# Mutations in a minibinder against a bacterial aryl-sulfate sulfotransferase

The target is a bacterial aryl-sulfate sulfotransferase.

Target sequence: MCNVYVKADPMLYESRTRSLRVHGVITTVRLENLFWDVLHDIAERENLTTSQFVVKLYDELTTLRGEVTNFASFLRVCCLRYLASSERERTAAPEAKGQAAAPLRQIKSA

Starting binder sequence: NNLPSGILTPEQREELIELMARAAEAAIQEARARGLLIDYDEVDRIVQQVVDDFHAAVREARQ

Here is the predicted structure of the unmutated complex.
């Protein structure tokens, strides 16, 4: 496992803001570095950049709910679900990565 | 004591992440059991409370 925990202790306190272009609108997202790293990991498994993946999630959430309130909260929850699944599936290909991309369909039905 | 009293050992950080993940899953499963849409703001608040409580416990232990 990566040694991120030892050297990245401030990750829970240190946030980064990234700007995203969503249909011509600049949207900013502020997340702790831990979550940016998790989003990057998920995006790589989908053959996307982190920005492309986040925009995809924004579009899917907007489509399912018609509005987006506190998108950062949604992203944090997606990351936490991914981490929970990865911990349980250390030896198998985790469907959790698809779950992070697919939760939007389940969000609508739940 | 607002300075990073939240610096965690690797073991504490791993424990916190697991607690956060479990809290998020429990909140989601409760919403699904009731046929409700998941309120991500509420889940995030629940998780933030877990984080805050964990750091408070770490501060109390570091006398």
């Amino acid at each position: 496992m990566c040694n991120v925990y030892v050297k990245a202790d401030p990750m829970l306190y240190e946030s980064r803001t990234r700007s995203l272009r969503v249909h011509g609108v600049i949207t900013t997202v502020r997340l702790e570095n831990l979550f940016w790293d998790v989003l990057h990991d998920i995006a790589e498994r989908e053959n996307l950049t982190t920005s492309q993946f986040v925009v995809k999630l924004y579009d899917e959430l907007t489509t399912l709910r018609g509005e987006v309130t506190n998108f950062a909260s949604f992203l944090r929850v997606c990351c936490l679900r991914y981490l929970a699944s990865s911990e349980r599936e250390r030896t198998a290909a985790p469907e959790a990565k698809g779950q992070a991309a697919a939760p939007l369909r389940q969000i609508k039905s739940a | 004591n607002n300075l990073p009293s939240g610096i965690l050992t690797p073991e504490q950080r791993e424990e916190l992440i697991e607690l956060m993940a479990r809290a998020a899953e429990a909140a989601i499963q409760e919403a699904r059991a009731r046929g409700l849409l998941i309120d991500y703001d509420e889940v995030d608040r629940i998780v933030q409370q877990v984080v805050d409580d964990f750091h408070a416990a770490v501060r109390e232990a570091r006398q």

All structures and effects on binding described here are computed, not measured, and come from how a structure prediction model rates each interface.

## Tyr40Ile

Tyr40, in the binder's second helix, rests against Arg65, Phe74 and Val77 of the target. Replacing it with isoleucine gives a design that is inferior by the score, so the starting sequence remains the baseline. The mutant cannot be placed on the target with confidence. A likely reason is that a short, branched side chain cannot reproduce the fit of the flat tyrosine ring across these residues.

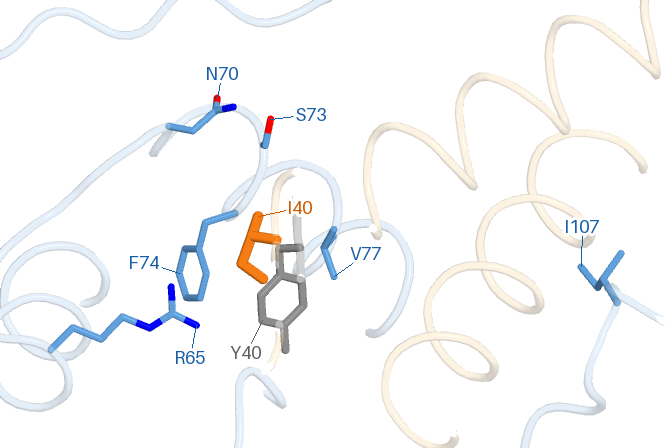
Tyr40Ile, with the old side chain in gray, the new one in orange and target residues, including Arg65, Phe74 and Val77, in blue. Each close-up shows one of several predicted models, with close polar atoms joined by dashes; the text goes by what most predictions agree on, which may be fewer bonds.

## Pro10Val

This mutation puts valine in place of Pro10, a residue in the binder's first helix with no consistent target contact. By the score, the design is inferior, and proline stays. No reliable complex is predicted, and the contacts do not explain why. Proline often suits the start of a helix, so the cost may lie in the binder's own structure.

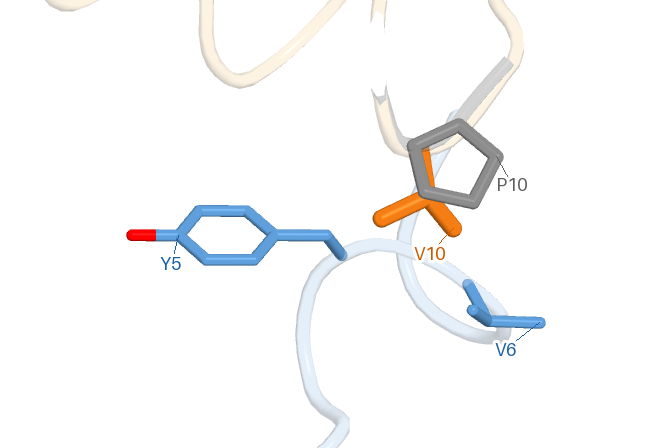
Pro10Val, superimposed on the baseline's pose, with target Tyr5 and Val6.

## Arg13Tyr

Arg13 of the first helix only grazes target Ala8, Asp9, Met11, Leu12 and Leu34. With tyrosine here, the design is about level with the baseline, and the mutation is not kept. The new ring lies against Leu12 and Tyr13 of the target, and the binder shifts position. The added packing may simply trade one arrangement for another of similar quality.

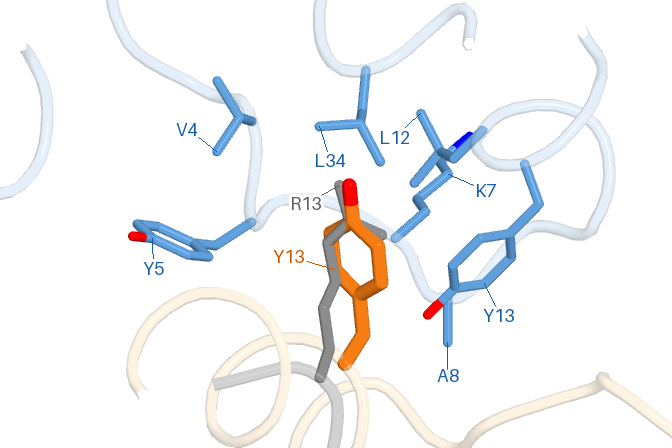
Binder mutation Arg13Tyr, with target residues including Ala8, Leu12, Tyr13 and Leu34.

## Met20Tyr

Met20, also in the first helix, contacts target Leu80 and is changed to tyrosine. The result is inferior by the score, and methionine is retained. The prediction offers no dependable binding mode. Methionine can bend to fit a nonpolar surface, whereas a rigid ring with a polar tip is probably harder to accommodate here.

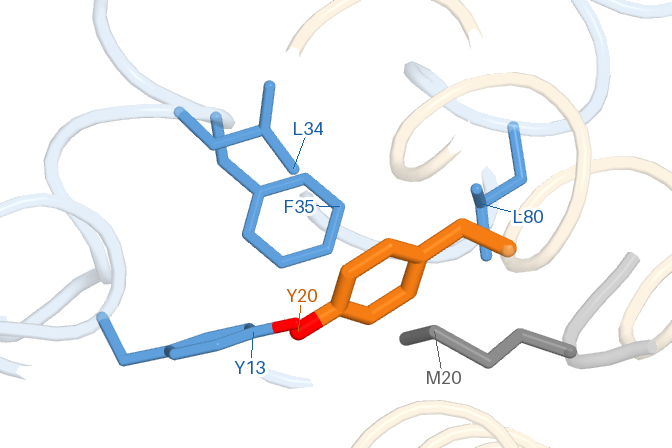
Met20Tyr beside target Tyr13, Leu34, Phe35 and Leu80.

## Glu18Leu

Glu18 of the first helix holds its negative charge close to that of target Glu87. Substituting leucine makes the design superior by the score, and it becomes the baseline. Leu18 packs against Glu87, and farther away binder Tyr40 gains a contact with target Ser73. The mutation probably helps by removing charge repulsion while offering a nonpolar partner to the methylene groups of the target glutamate.

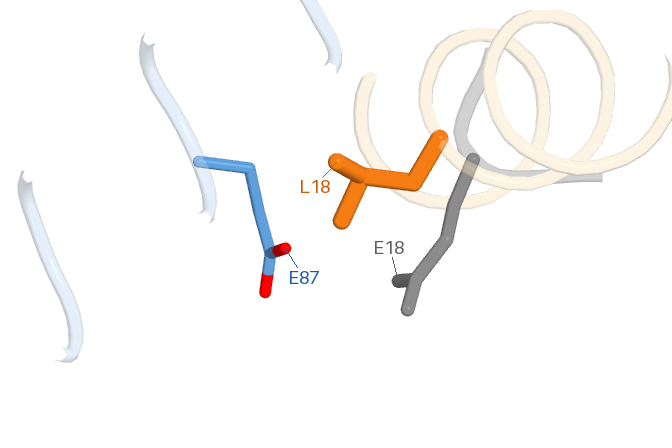
Glu18Leu beside target Glu87.

## Ile17Leu

In this baseline, Ile17 of the first helix touches target Leu34 and Leu83. Exchanging it for its isomer leucine leaves the score essentially unchanged, so isoleucine stays. Leu17 keeps the Leu34 contact but not the one with Leu83. Similar size and hydrophobicity appear sufficient to preserve the fit despite the different branching.

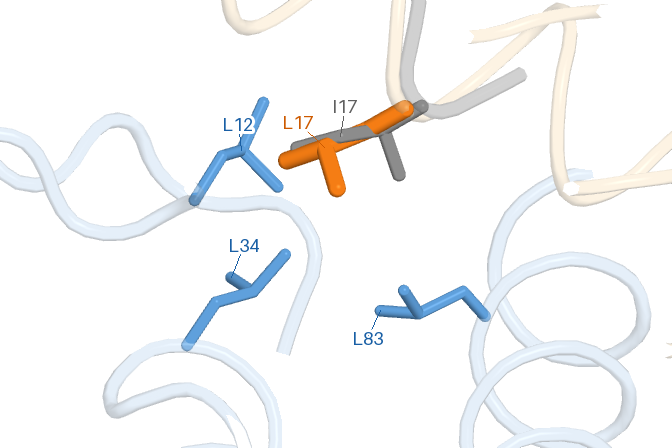
Ile17Leu among target Leu12, Leu34 and Leu83.

## Leu8Glu

Leu8, in the binder's N-terminal loop, makes a backbone hydrogen bond to target Asp9. A design with glutamate here is comparable to the baseline by the score and is not carried forward. The binder shifts, the hydrogen bond is no longer seen, and Glu8 just brushes target Tyr13. Tolerance of so different a side chain suggests that little depends on this one.

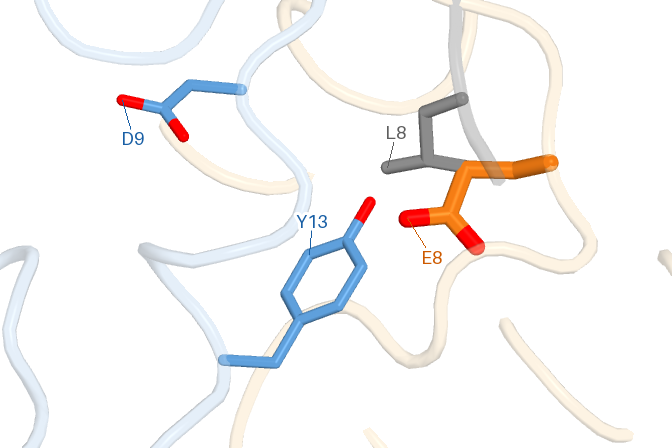
Leu8Glu with target Asp9 and Tyr13.

## His55Tyr

His55, in the second helix, has only marginal contact with target Tyr13 in the baseline. Mutation to tyrosine proves superior by the score and is carried forward alongside Glu18Leu. Tyr55 likewise only skims target Tyr13, so the local contacts do not explain the gain. The additions lie elsewhere: binder Arg32 forms a hydrogen bond to the backbone of target Ser109, and binder Tyr40 meets target Ala110. The larger ring may subtly alter how the binder sits.

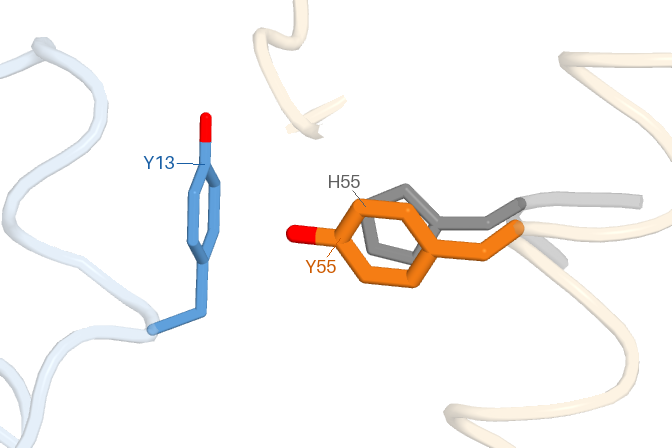
His55Tyr with target Tyr13.

## Val43Tyr

Val43 of the second helix sits against target Val77 and is replaced by tyrosine. This design is far inferior by the score and is set aside. No trustworthy placement of the binder emerges. A contact between two valines suggests closely spaced helices, which an aromatic ring would probably push apart.

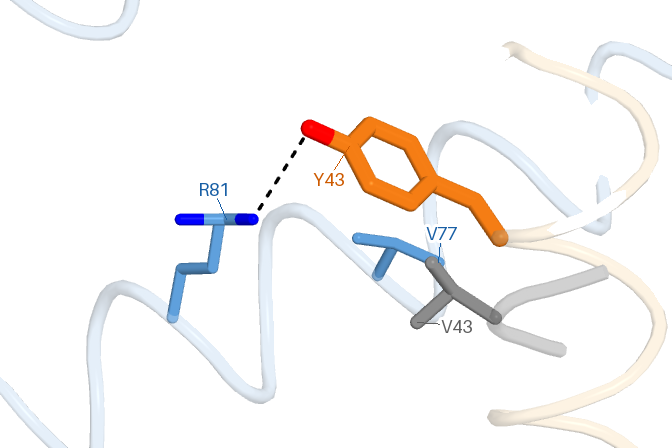
Val43Tyr beside target Val77 and Arg81.

## Tyr40Trp

Binder Tyr40 now contacts target Ser73, Phe74, Val77 and Ala110. Tryptophan keeps the position aromatic but enlarges it. By the score, the mutant is greatly inferior, and tyrosine remains. As with isoleucine, the predicted complex is uncertain. Aromatic character alone seems insufficient: the site may need the dimensions of tyrosine, its hydroxyl group, or both.

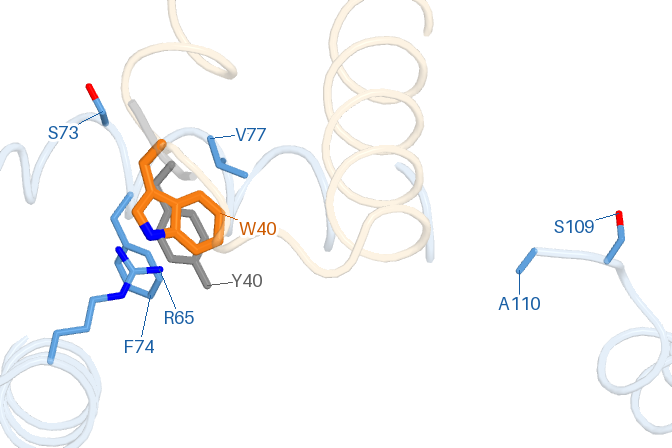
Tyr40Trp with target residues including Arg65, Ser73, Phe74, Val77 and Ala110.

## Gly6Gln

Gly6 of the N-terminal loop makes glancing contact with target Tyr13. Introducing glutamine has no appreciable effect on the score, and the baseline stands. Gln6 makes the same faint contact, while binder Asp41 loses its hydrogen bond to target Asn70. The loop apparently has room for a side chain, but glutamine finds no useful partner.

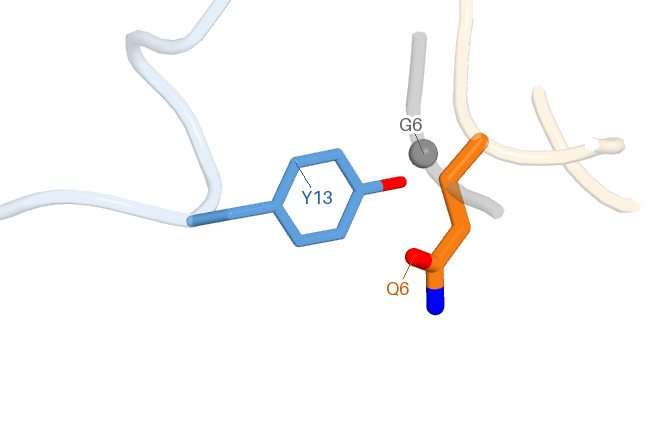
Gly6Gln with target Tyr13.

## Ile17Met

Binder Ile17, which leans on target Leu34 in the current baseline, is changed to methionine. The design is inferior by the score and is not kept. Met17 reaches both Leu34 and Leu83, binder Leu16 gains a contact with target Leu12, and binder Met20 adds target Leu34 and Phe35. However, binder Arg32 loses its hydrogen bond to target Ser109, and binder Tyr40 parts from target Ala110.

More local packing therefore need not improve the whole interface. Since leucine is tolerated here, the position may prefer a compact, branched side chain to a longer, flexible one.

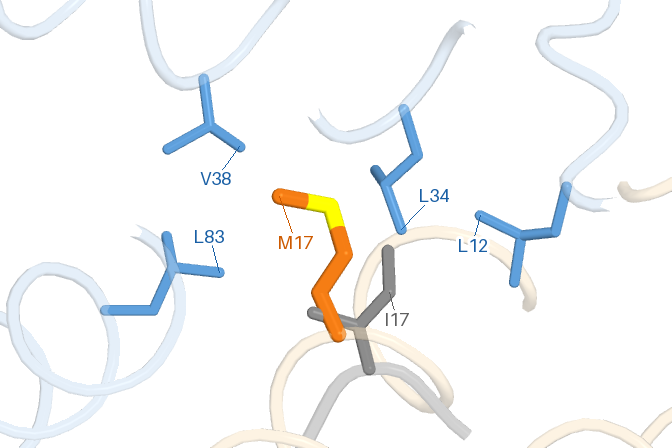
Ile17Met among target Leu12, Leu34, Val38 and Leu83.

## Gly6Pro and Ala31Met

This design combines Gly6Pro in the N-terminal loop with Ala31Met in the first helix. Beforehand, Gly6 scarcely reaches target Tyr13, and Ala31 has no persistent target contact. Together the mutations are superior by the score, and both enter the baseline.

Pro6 lightly touches target Asp9, Met31 still has no regular partner on the target, and binder Tyr40 loses target Ala110. These contacts do not account for the improvement. Proline could stiffen the loop in a way that glutamine cannot, or methionine could improve packing within the binder, but neither mutation is tested alone and neither can take the credit.

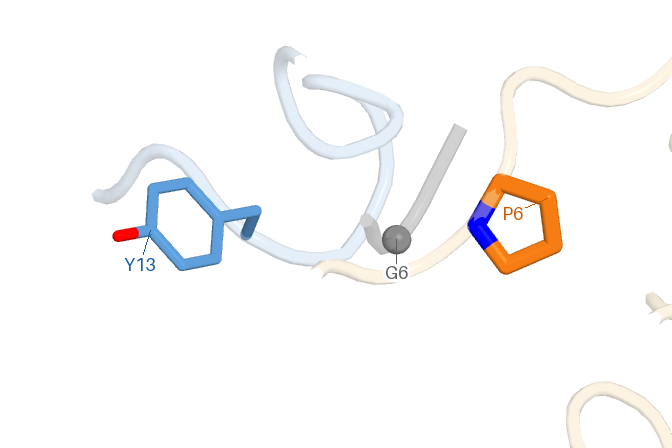
Gly6Pro with target Tyr13.

## Ala24Leu

Ala24 of the first helix presents its methyl group to target Leu80. With leucine in its place, the design is far inferior by the score, so alanine is retained. The model finds no convincing arrangement for the complex. Although leucine suits a nonpolar neighbor chemically, there is probably too little space for its extra carbons.

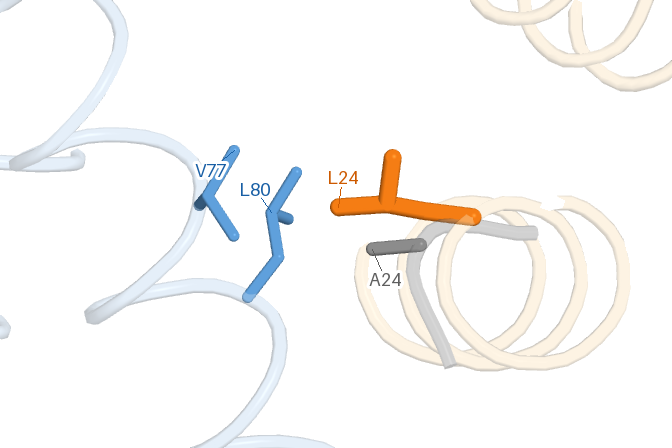
Ala24Leu beside target Val77 and Leu80.

## Ser5Pro

Ser5 of the N-terminal loop, in slight contact with target Asp9, becomes proline. The score puts this design roughly on a par with the baseline, and serine stays. Pro5 packs against target Tyr13, while binder Arg13 loses its contact with target Met11. The gain and the loss may offset each other.

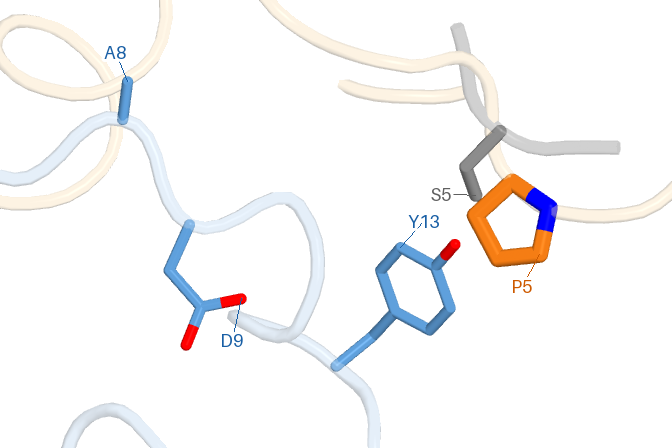
Ser5Pro with target Ala8, Asp9 and Tyr13.

## Tyr40Arg

Binder Tyr40, nestled against target Arg65, Ser73, Phe74 and Val77, is replaced by arginine. The design is inferior by a wide margin on the score, and the baseline is unchanged. Its binding mode cannot be predicted reliably. Arginine would bring a positive charge to a partly nonpolar patch near target Arg65, but charge cannot explain the results with isoleucine and tryptophan. The simplest inference from all three is that the site closely matches the shape of tyrosine.

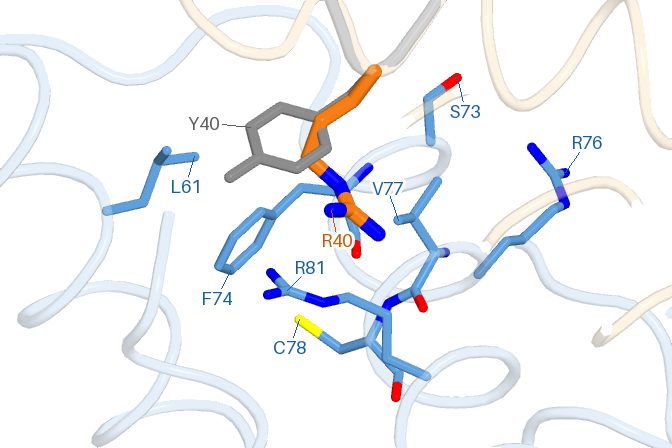
Tyr40Arg, superimposed on the baseline's pose, with target residues including Ser73, Phe74, Arg76, Val77 and Arg81.

## The design with Gly6Pro, Glu18Leu, Ala31Met and His55Tyr

The best design of the series carries these four mutations. It is far superior to the starting design by the score, and its interface is predicted with confidence.

Final binder sequence: NNLPSPILTPEQREELILLMARAAEAAIQEMRARGLLIDYDEVDRIVQQVVDDFYAAVREARQ

In this complex, binder Tyr55 packs against target Asp9 and Leu12 and forms a hydrogen bond to Asp9. These contacts are not seen when the mutation is first introduced, so they need not be the reason for its initial advantage.

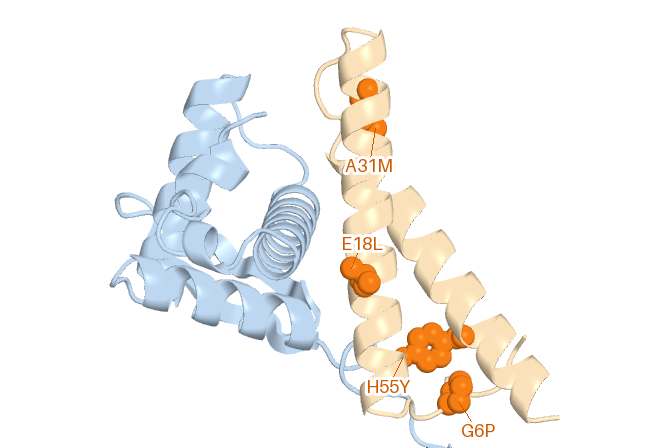
The whole final complex, with the target in pale blue, the binder in pale orange and side chains that differ from the start as orange spheres.

## What this target wants from a binder

The predictions favor a binder whose two helices fit closely against the target's helical surface from Ser73 to Arg88. On the second helix, position 40 is best served by tyrosine, which spans target Arg65, Ser73, Phe74 and Val77, and position 43 by a compact residue such as valine against Val77. On the first helix, the preferences are a small alanine at 24 against target Leu80, a flexible methionine at 20 among target Leu12, Leu34, Phe35 and Leu80, and isoleucine or leucine at 17 against Leu34.

Around this core, the predictions favor uncharged leucine at 18 opposite target Glu87, tyrosine at 55, and Pro6 with Met31 as a pair. The modelled interface also includes hydrogen bonds from binder Asp41 to target Asn70 and Ser73, and salt bridges from binder Asp44 and Glu25 to target Arg76 and Arg88, respectively, although no mutation tests these positions. Binder positions 5, 8 and 13 each tolerate the one substitution tried.

For predicted binding, the changes to avoid are added bulk at 24 or 43, replacement of Tyr40, tyrosine at 20, methionine at 17 and a negative charge beside target Glu87. Binder Pro10 is also best kept, even though it has no lasting contact with the target.